How does a small protein grip a greasy patch ringed with charge? This site on holo-[acyl-carrier-protein] synthase from Chlamydiia sets aromatic Phe24, Phe51 and Trp71 among basic Arg13, Lys16, Lys20 and Lys27 and acidic Glu55. A binder has to cover the rings without stranding the charges.

The target sequence: MRGIGTDIIEIDRIKKALEKNSSFIDKVFTKAEQEYCKQFSESERQFTARFCAKEAVAKALGEGITENLSWLDIEVSHDKKGKPIILLSSPAKEKFSSLGVFLISLSHCKNYATATAIWLE

The starting binder, a helical miniprotein: GFEGFSPEEQRLLREAQNSLEVFLQLAVLRDREVSEEEARRQARRFIREALASLGGDEARVSEAARRMVPVVKRMVEEFKRELRQ

The predicted pose of the binder on its target:
Amino acid sequence: MRGIGTDIIEIDRIKKALEKNSSFIDKVFTKAEQEYCKQFSESERQFTARFCAKEAVAKALGEGITENLSWLDIEVSHDKKGKPIILLSSPAKEKFSSLGVFLISLSHCKNYATATAIWLE
Amino acid sequence: GFEGFSPEEQRLLREAQNSLEVFLQLAVLRDREVSEEEARRQARRFIREALASLGGDEARVSEAARRMVPVVKRMVEEFKRELRQ
Repeated sequence: MRGIGTDIIEIDRIKKALEKNSSFIDKVFTKAEQEYCKQFSESERQFTARFCAKEAVAKALGEGITENLSWLDIEVSHDKKGKPIILLSSPAKEKFSSLGVFLISLSHCKNYATATAIWLE
Repeated sequence: GFEGFSPEEQRLLREAQNSLEVFLQLAVLRDREVSEEEARRQARRFIREALASLGGDEARVSEAARRMVPVVKRMVEEFKRELRQ
């Protein structure tokens, strides 16, 4: 285990950000993430969990999301069994000397979403 | 406003303004305050990126940045209030 990160935020804060500026979604979430989240009737929960996952991954790497590690460099995807996984962009893999191997867990309730990321390698 | 800029320039400059707003929204979501000075630097960066397809004229970038100052100031004050809620 090379690092661990966690994050939690109110779903309503992400919902308001999505509503306030139509560019927010494209600057924070990949097209694949957007298509996945839109399948759910309460898509804000899914978006918020992914926001938390990106923050958690950045914390596990020992870096905040800044000019050097963008939101779009970290993608929440799924393996063939439907388990959430992290895909890092090639620039991010090179910068942090990482193959992008993480364990992640996402959760939400009515008002909050949270994520934990463990950087294995 | 951006009166005196071409319609294409105005479209690109509104995109730069949107980029600045998202930058500030993300800062608030991360509980980070952004100074007016930093916000003005970011605004200029977004303007330069937006106008790059039109040749990257620094005089044009500087004029657009100057015209965006009132908007930047308003955004910074709005997001400071949001951060403290």

All structures and binding outcomes here are computed, and none has been measured.

Judge the first trial, methionine 75 to asparagine in the binder's third helix: does predicted binding drop?

Result: No, it climbs. Met75 has no lasting contact, and Asn75 only grazes the target's Lys20. The gain may be indirect, since binder Phe79 now reaches the target's Ala17 and binder Arg45 pairs with its Glu67. The replacement is kept.

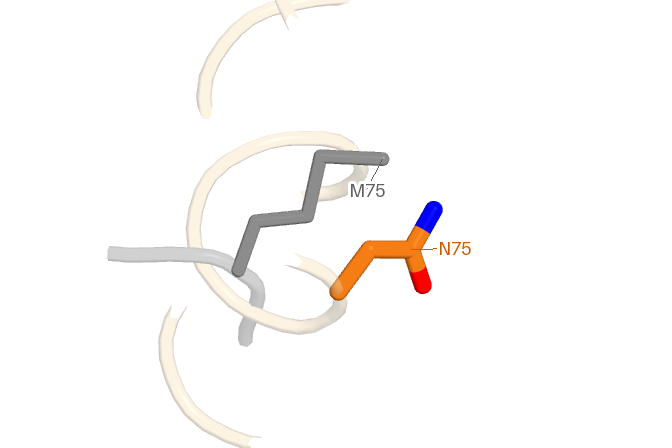
Methionine 75 to asparagine, old side chain gray and new orange, with no target residue (blue in other close-ups) near enough to draw. Only one of the repeated predictions is pictured each time, with dashes for its possible hydrogen bonds; the text counts only contacts that most of the models share.

Is predicted binding preserved, improved or reduced by asparagine 18 to aspartate, in the first helix?

Result: Preserved. Both residues lie against the target's Ser23 and hydrogen-bond to it, so the charge seems to add little. Asn18 stays.

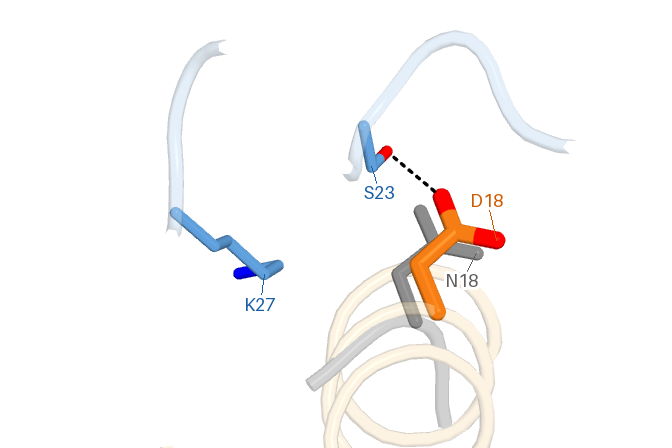
Asparagine 18 to aspartate, beside target Ser23 and Lys27.

Would phenylalanine 79 to valine, in the third helix, make a stronger or weaker candidate?

Result: Far weaker, the prediction says. The ring spans the target's Lys16, Ala17 and Lys20, while valine reaches only Lys20, and binder Glu78 loses its salt bridge there. Lysine stems are greasy and probably favor a broad cover. Phe79 stays.

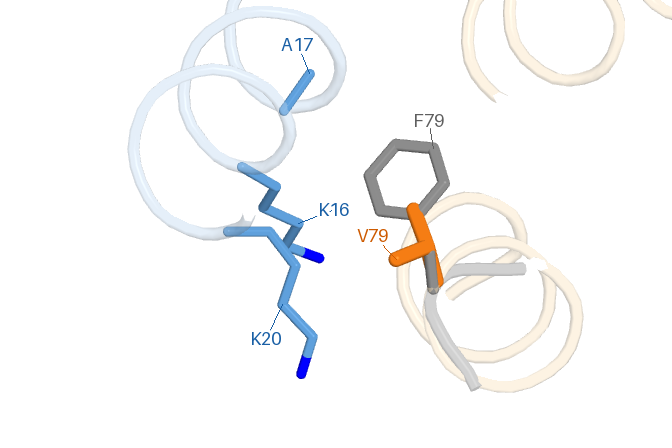
Phenylalanine 79 to valine, with target Lys16, Ala17 and Lys20.

If built, would asparagine 75 to valine plus glutamate 82 to valine beat the best design so far?

Result: Probably not; it is predicted to fall short. Neither valine holds a contact. Glu82's salt bridge to the target's Lys20 and backbone hydrogen bond to its Lys16 disappear, a plausible cost, though either replacement could be responsible. Both are dropped.

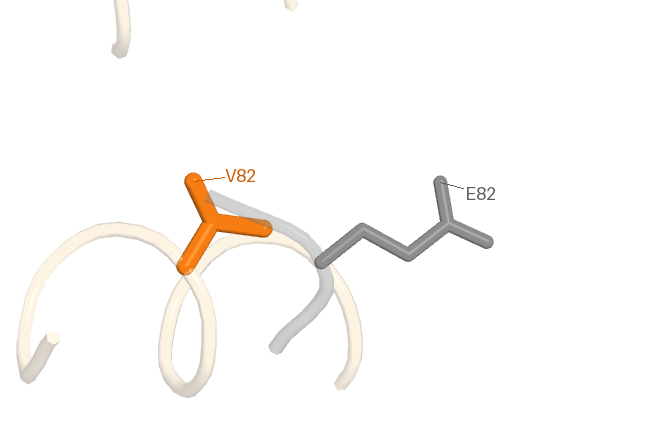
Glutamate 82 to valine, the old binder overlaid on the new pose, with no target residue near enough to draw.

Judge phenylalanine 79 to aspartate with glutamate 82 to lysine: does predicted binding drop?

Result: Yes, steeply. Asp79 meets only the target's Lys20, and binder positions 78 and 82 both lose their salt bridges to it. Removing the ring and putting a positive charge near lysines may each hurt. Neither is kept.

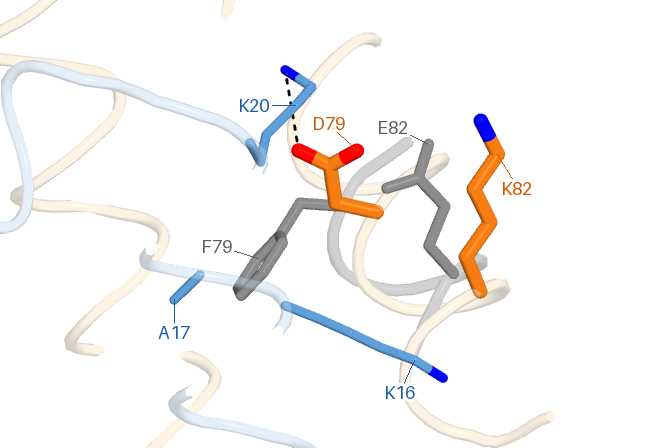
Phenylalanine 79 to aspartate and glutamate 82 to lysine, with target Lys16, Ala17 and Lys20.

Is predicted binding preserved, improved or reduced by glutamate 21 to aspartate with leucine 26 to isoleucine, both in the first helix?

Result: Improved. Asp21 gives up a hydrogen bond to the target's Asn21, and Ile26 loses the target's Val28 while still nestling against Phe24, Phe51 and Trp71. Binder Gln85 gains a backbone hydrogen bond to the target's Lys16, but the contacts do not clearly explain the gain. Both carry forward.

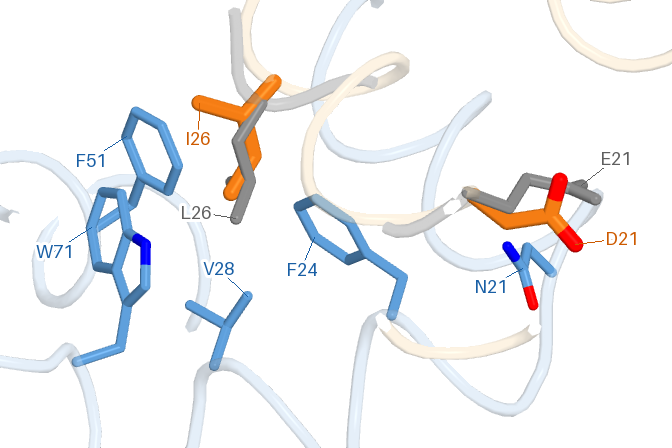
Glutamate 21 to aspartate and leucine 26 to isoleucine, with target Asn21, Phe24, Val28, Phe51 and Trp71.

Would isoleucine 26 to phenylalanine make a stronger or weaker candidate?

Result: Much weaker, by prediction. The ring leaves the target's Phe24 and presses against its Glu55, which loses its salt bridge with binder Arg30. The pocket seems sized for leucine or isoleucine. Ile26 stays.

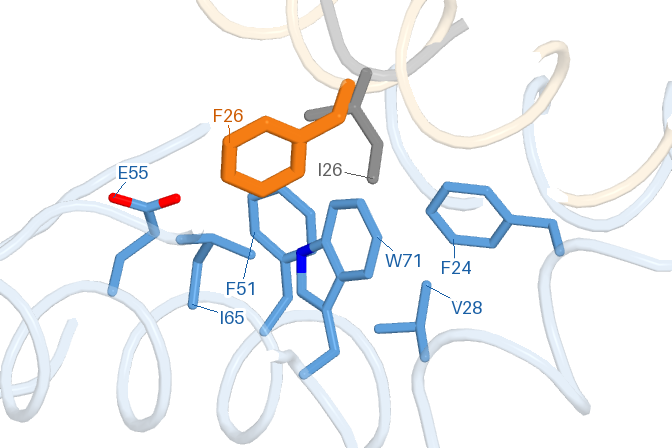
Isoleucine 26 to phenylalanine, with target Phe24, Phe51, Glu55 and Trp71 among the residues drawn.

If built, would asparagine 18 to aspartate plus serine 19 to aspartate beat the best design so far?

Result: Probably not; they are predicted to be even. Asp18 holds the target's Ser23, and Asp19 turns a hydrogen bond with its Lys27 into a salt bridge. Water may compete for that pairing, leaving little profit. Neither is adopted.

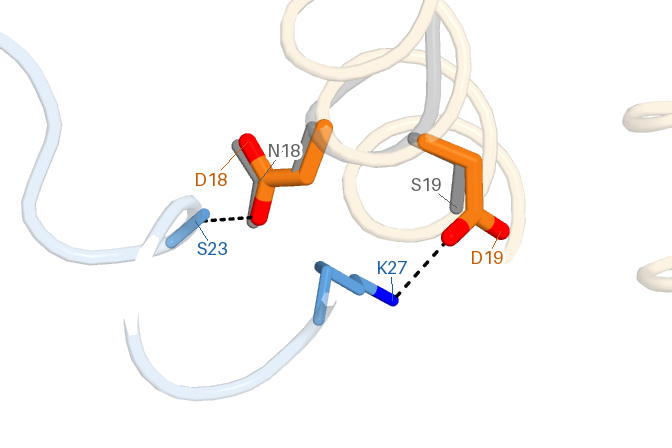
Asparagine 18 and serine 19 to aspartate, beside target Ser23 and Lys27.

Judge asparagine 18 to glutamine: does predicted binding drop?

Result: No, it holds steady. Glutamine still rests against the target's Ser23 but loses the hydrogen bond, which apparently matters little. Asn18 remains.

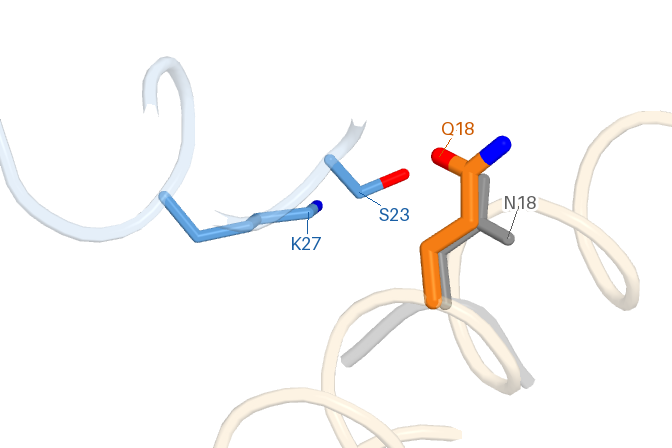
Asparagine 18 to glutamine, beside target Ser23 and Lys27.

Is predicted binding preserved, improved or reduced by arginine 30 to isoleucine, at the end of the first helix?

Result: Reduced. Isoleucine touches the target's Phe51 and Glu55 but cannot form arginine's salt bridge with Glu55. Crowding an acid without pairing it is probably costly. Arg30 stays.

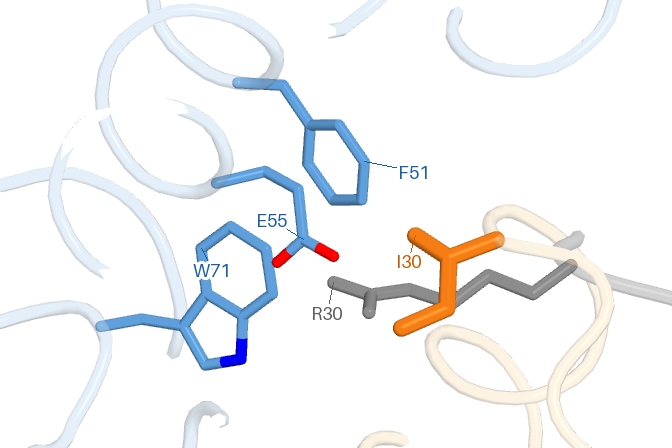
Arginine 30 to isoleucine, with target Phe51, Glu55 and Trp71.

Would glutamine 25 to methionine, arginine 30 to lysine and glutamate 82 to aspartate together make a stronger or weaker candidate?

Result: Stronger, the prediction suggests. Gln25 hydrogen-bonds to the target's Asn21, whereas Met25 spreads across its Ala17, Lys20, Asn21 and Phe24. Lys30 and Asp82 preserve the salt bridges to the target's Glu55 and Lys20. Wider nonpolar coverage may help, though no replacement is isolated. All three carry forward.

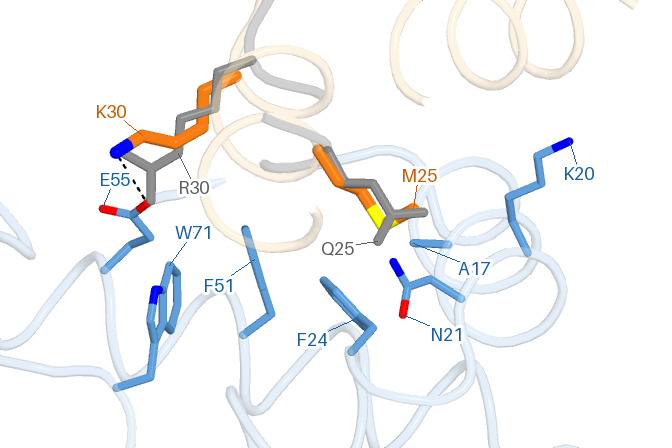
Glutamine 25 to methionine and arginine 30 to lysine, with target residues including Ala17, Lys20, Asn21, Phe24 and Glu55.

If built on this updated binder, would asparagine 18 to aspartate beat the best design so far?

Result: Probably not; the prediction is a tie. Aspartate again reproduces asparagine's hydrogen bond to the target's Ser23, and is not kept.

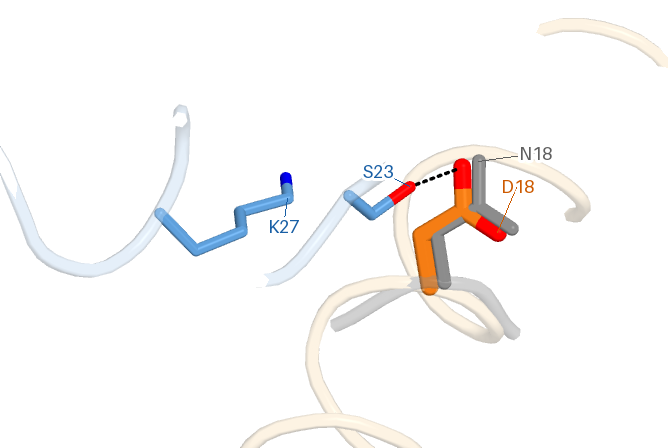
Asparagine 18 to aspartate in the updated binder, beside target Ser23 and Lys27.

Judge glutamine 42 to histidine, aspartate 82 to glutamine and leucine 83 to tryptophan: does predicted binding drop?

Result: Yes, sharply. Position 42, in the second helix, stays clear of the target. Neutral Gln82 loses both the salt bridge to the target's Lys20 and the backbone bond to its Lys16. Trp83 meets the target's Arg13 and Lys16 as leucine does, but binder Val28 loses its backbone bond to Arg13. Lost charge and added bulk are both suspects. None is kept.

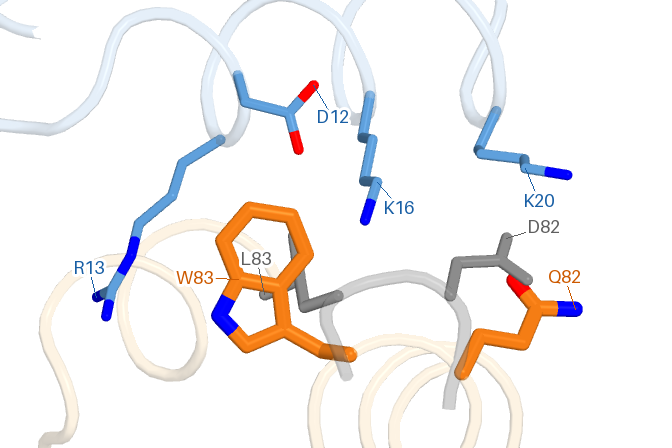
Aspartate 82 to glutamine and leucine 83 to tryptophan, with target Asp12, Arg13, Lys16 and Lys20.

Is predicted binding preserved, improved or reduced by asparagine 18 to serine with methionine 25 to tryptophan?

Result: Preserved. Ser18 merely brushes the target's Ser23 and Lys27, while Trp25 covers its Ala17, Lys20 and Asn21 but misses Phe24. There seems to be room for a ring, without any reward. Neither is adopted.

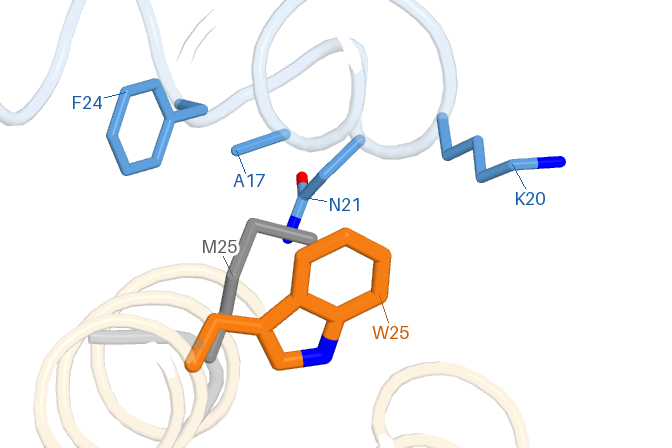
Methionine 25 to tryptophan, with target Ala17, Lys20, Asn21 and Phe24.

Would aspartate 21 to glutamate with leucine 83 to alanine make a stronger or weaker candidate?

Result: Weaker, by prediction. Glu21 regains the hydrogen bond to the target's Asn21, but Ala83 hardly reaches the Arg13 and Lys16 that leucine covers. That loss may matter, although reversing the earlier change at 21 could too. Both are dropped.

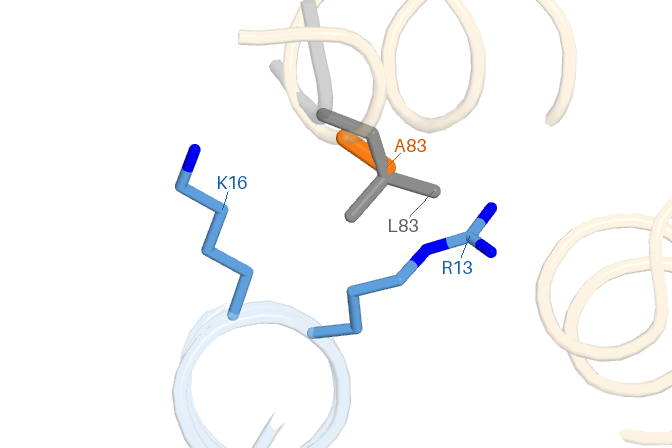
Leucine 83 to alanine, with target Arg13 and Lys16.

If built, would leucine 29 to phenylalanine plus phenylalanine 79 to histidine beat the best design so far?

Result: Probably not; it is expected to fall short. Phe29, in the first helix, keeps leucine's contacts with the target's Arg13, Ala17, Phe24 and Phe51 and adds Ile9 and Ile14. His79, however, only skims the target's Lys20. Losing Phe79 could outweigh any benefit at 29, which is not tested alone. Neither is kept.

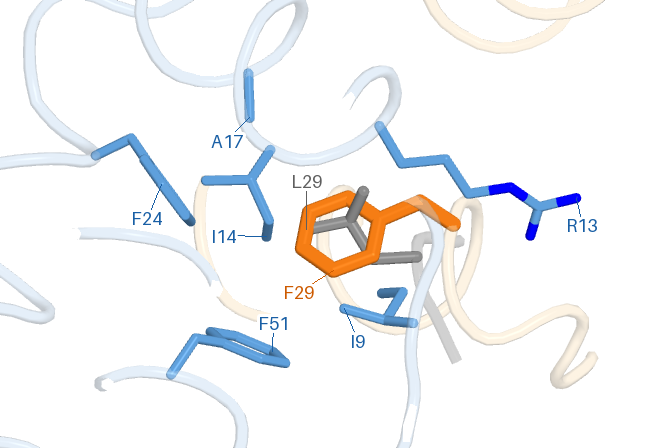
Leucine 29 to phenylalanine, with target Ile9, Arg13, Ile14, Ala17, Phe24 and Phe51.

Judge methionine 25 to phenylalanine: does predicted binding drop?

Result: No, it holds steady. Like tryptophan, phenylalanine covers the target's Ala17, Lys20 and Asn21 without Phe24, suggesting that several large nonpolar shapes will serve. Met25 stays.

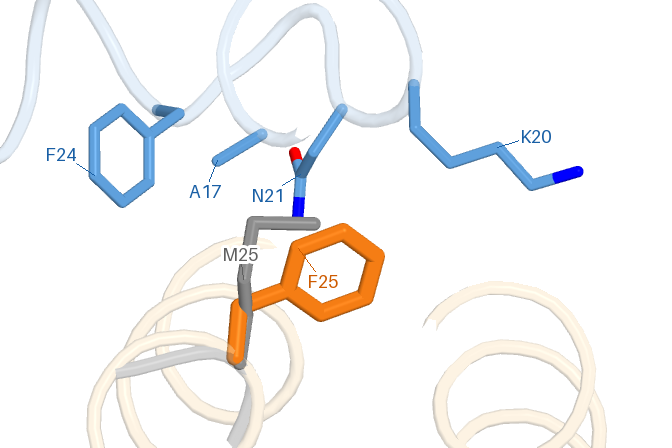
Methionine 25 to phenylalanine, with target Ala17, Lys20, Asn21 and Phe24.

Is predicted binding preserved, improved or reduced by glutamine 42 to asparagine, phenylalanine 79 to glutamine and leucine 83 to alanine?

Result: Greatly reduced. Position 42 again makes no lasting contact, Gln79 only grazes the target's Lys20, and Ala83 lets go of its Arg13 and Lys16. The third helix has probably lost its nonpolar grip. None is kept.

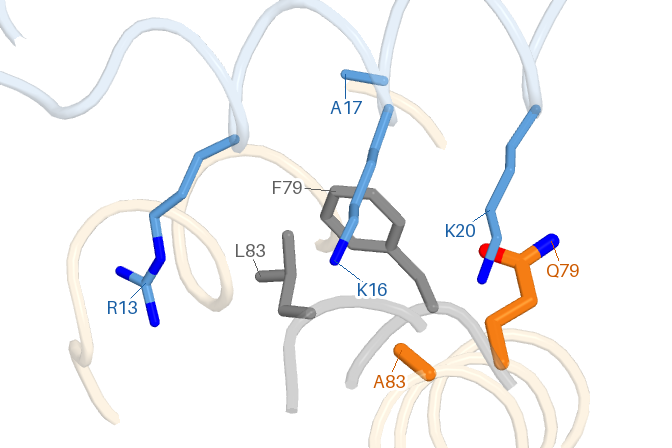
Phenylalanine 79 to glutamine and leucine 83 to alanine, with target Arg13, Lys16, Ala17 and Lys20.

The best design overall comes from the eleventh trial and carries Asp21, Met25, Ile26, Lys30, Asn75 and Asp82. It is predicted to bind far better than the starting binder, with a confidently modelled interface.

Its sequence: GFEGFSPEEQRLLREAQNSLDVFLMIAVLKDREVSEEEARRQARRFIREALASLGGDEARVSEAARRMVPVVKRNVEEFKRDLRQ

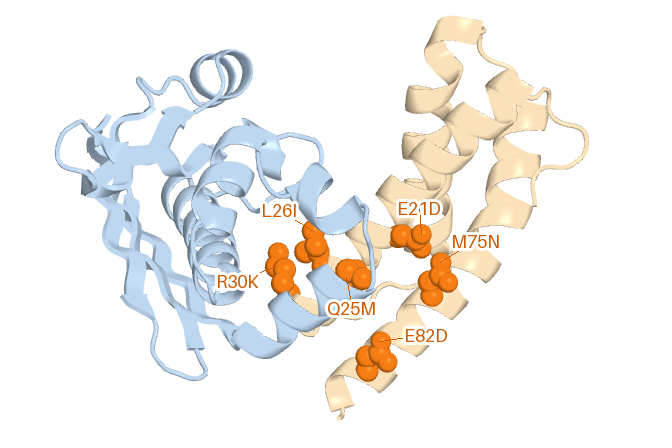
The final complex, target pale blue and binder pale orange, with side chains that differ from the start as orange spheres.

So what does this target want? In the binder's first helix, the predictions favor a branched aliphatic residue at 26 and leucine at 29 against the target's aromatic patch, with methionine or a ring at 25. They favor a positive residue at 30 to pair with the target's Glu55, while binder position 18 tolerates various polar side chains.

In the third helix, they favor Phe79 and Leu83 across the target's Arg13, Lys16, Ala17 and Lys20, asparagine over methionine at 75, and acids at 78 and 82 for the target's Lys20. The clearest things to avoid are a ring at 26, a nonpolar residue at 30 and a small or polar one at 79. Shrinking 83 or removing the acid at 82 also looks unfavorable, though those changes appear only alongside others.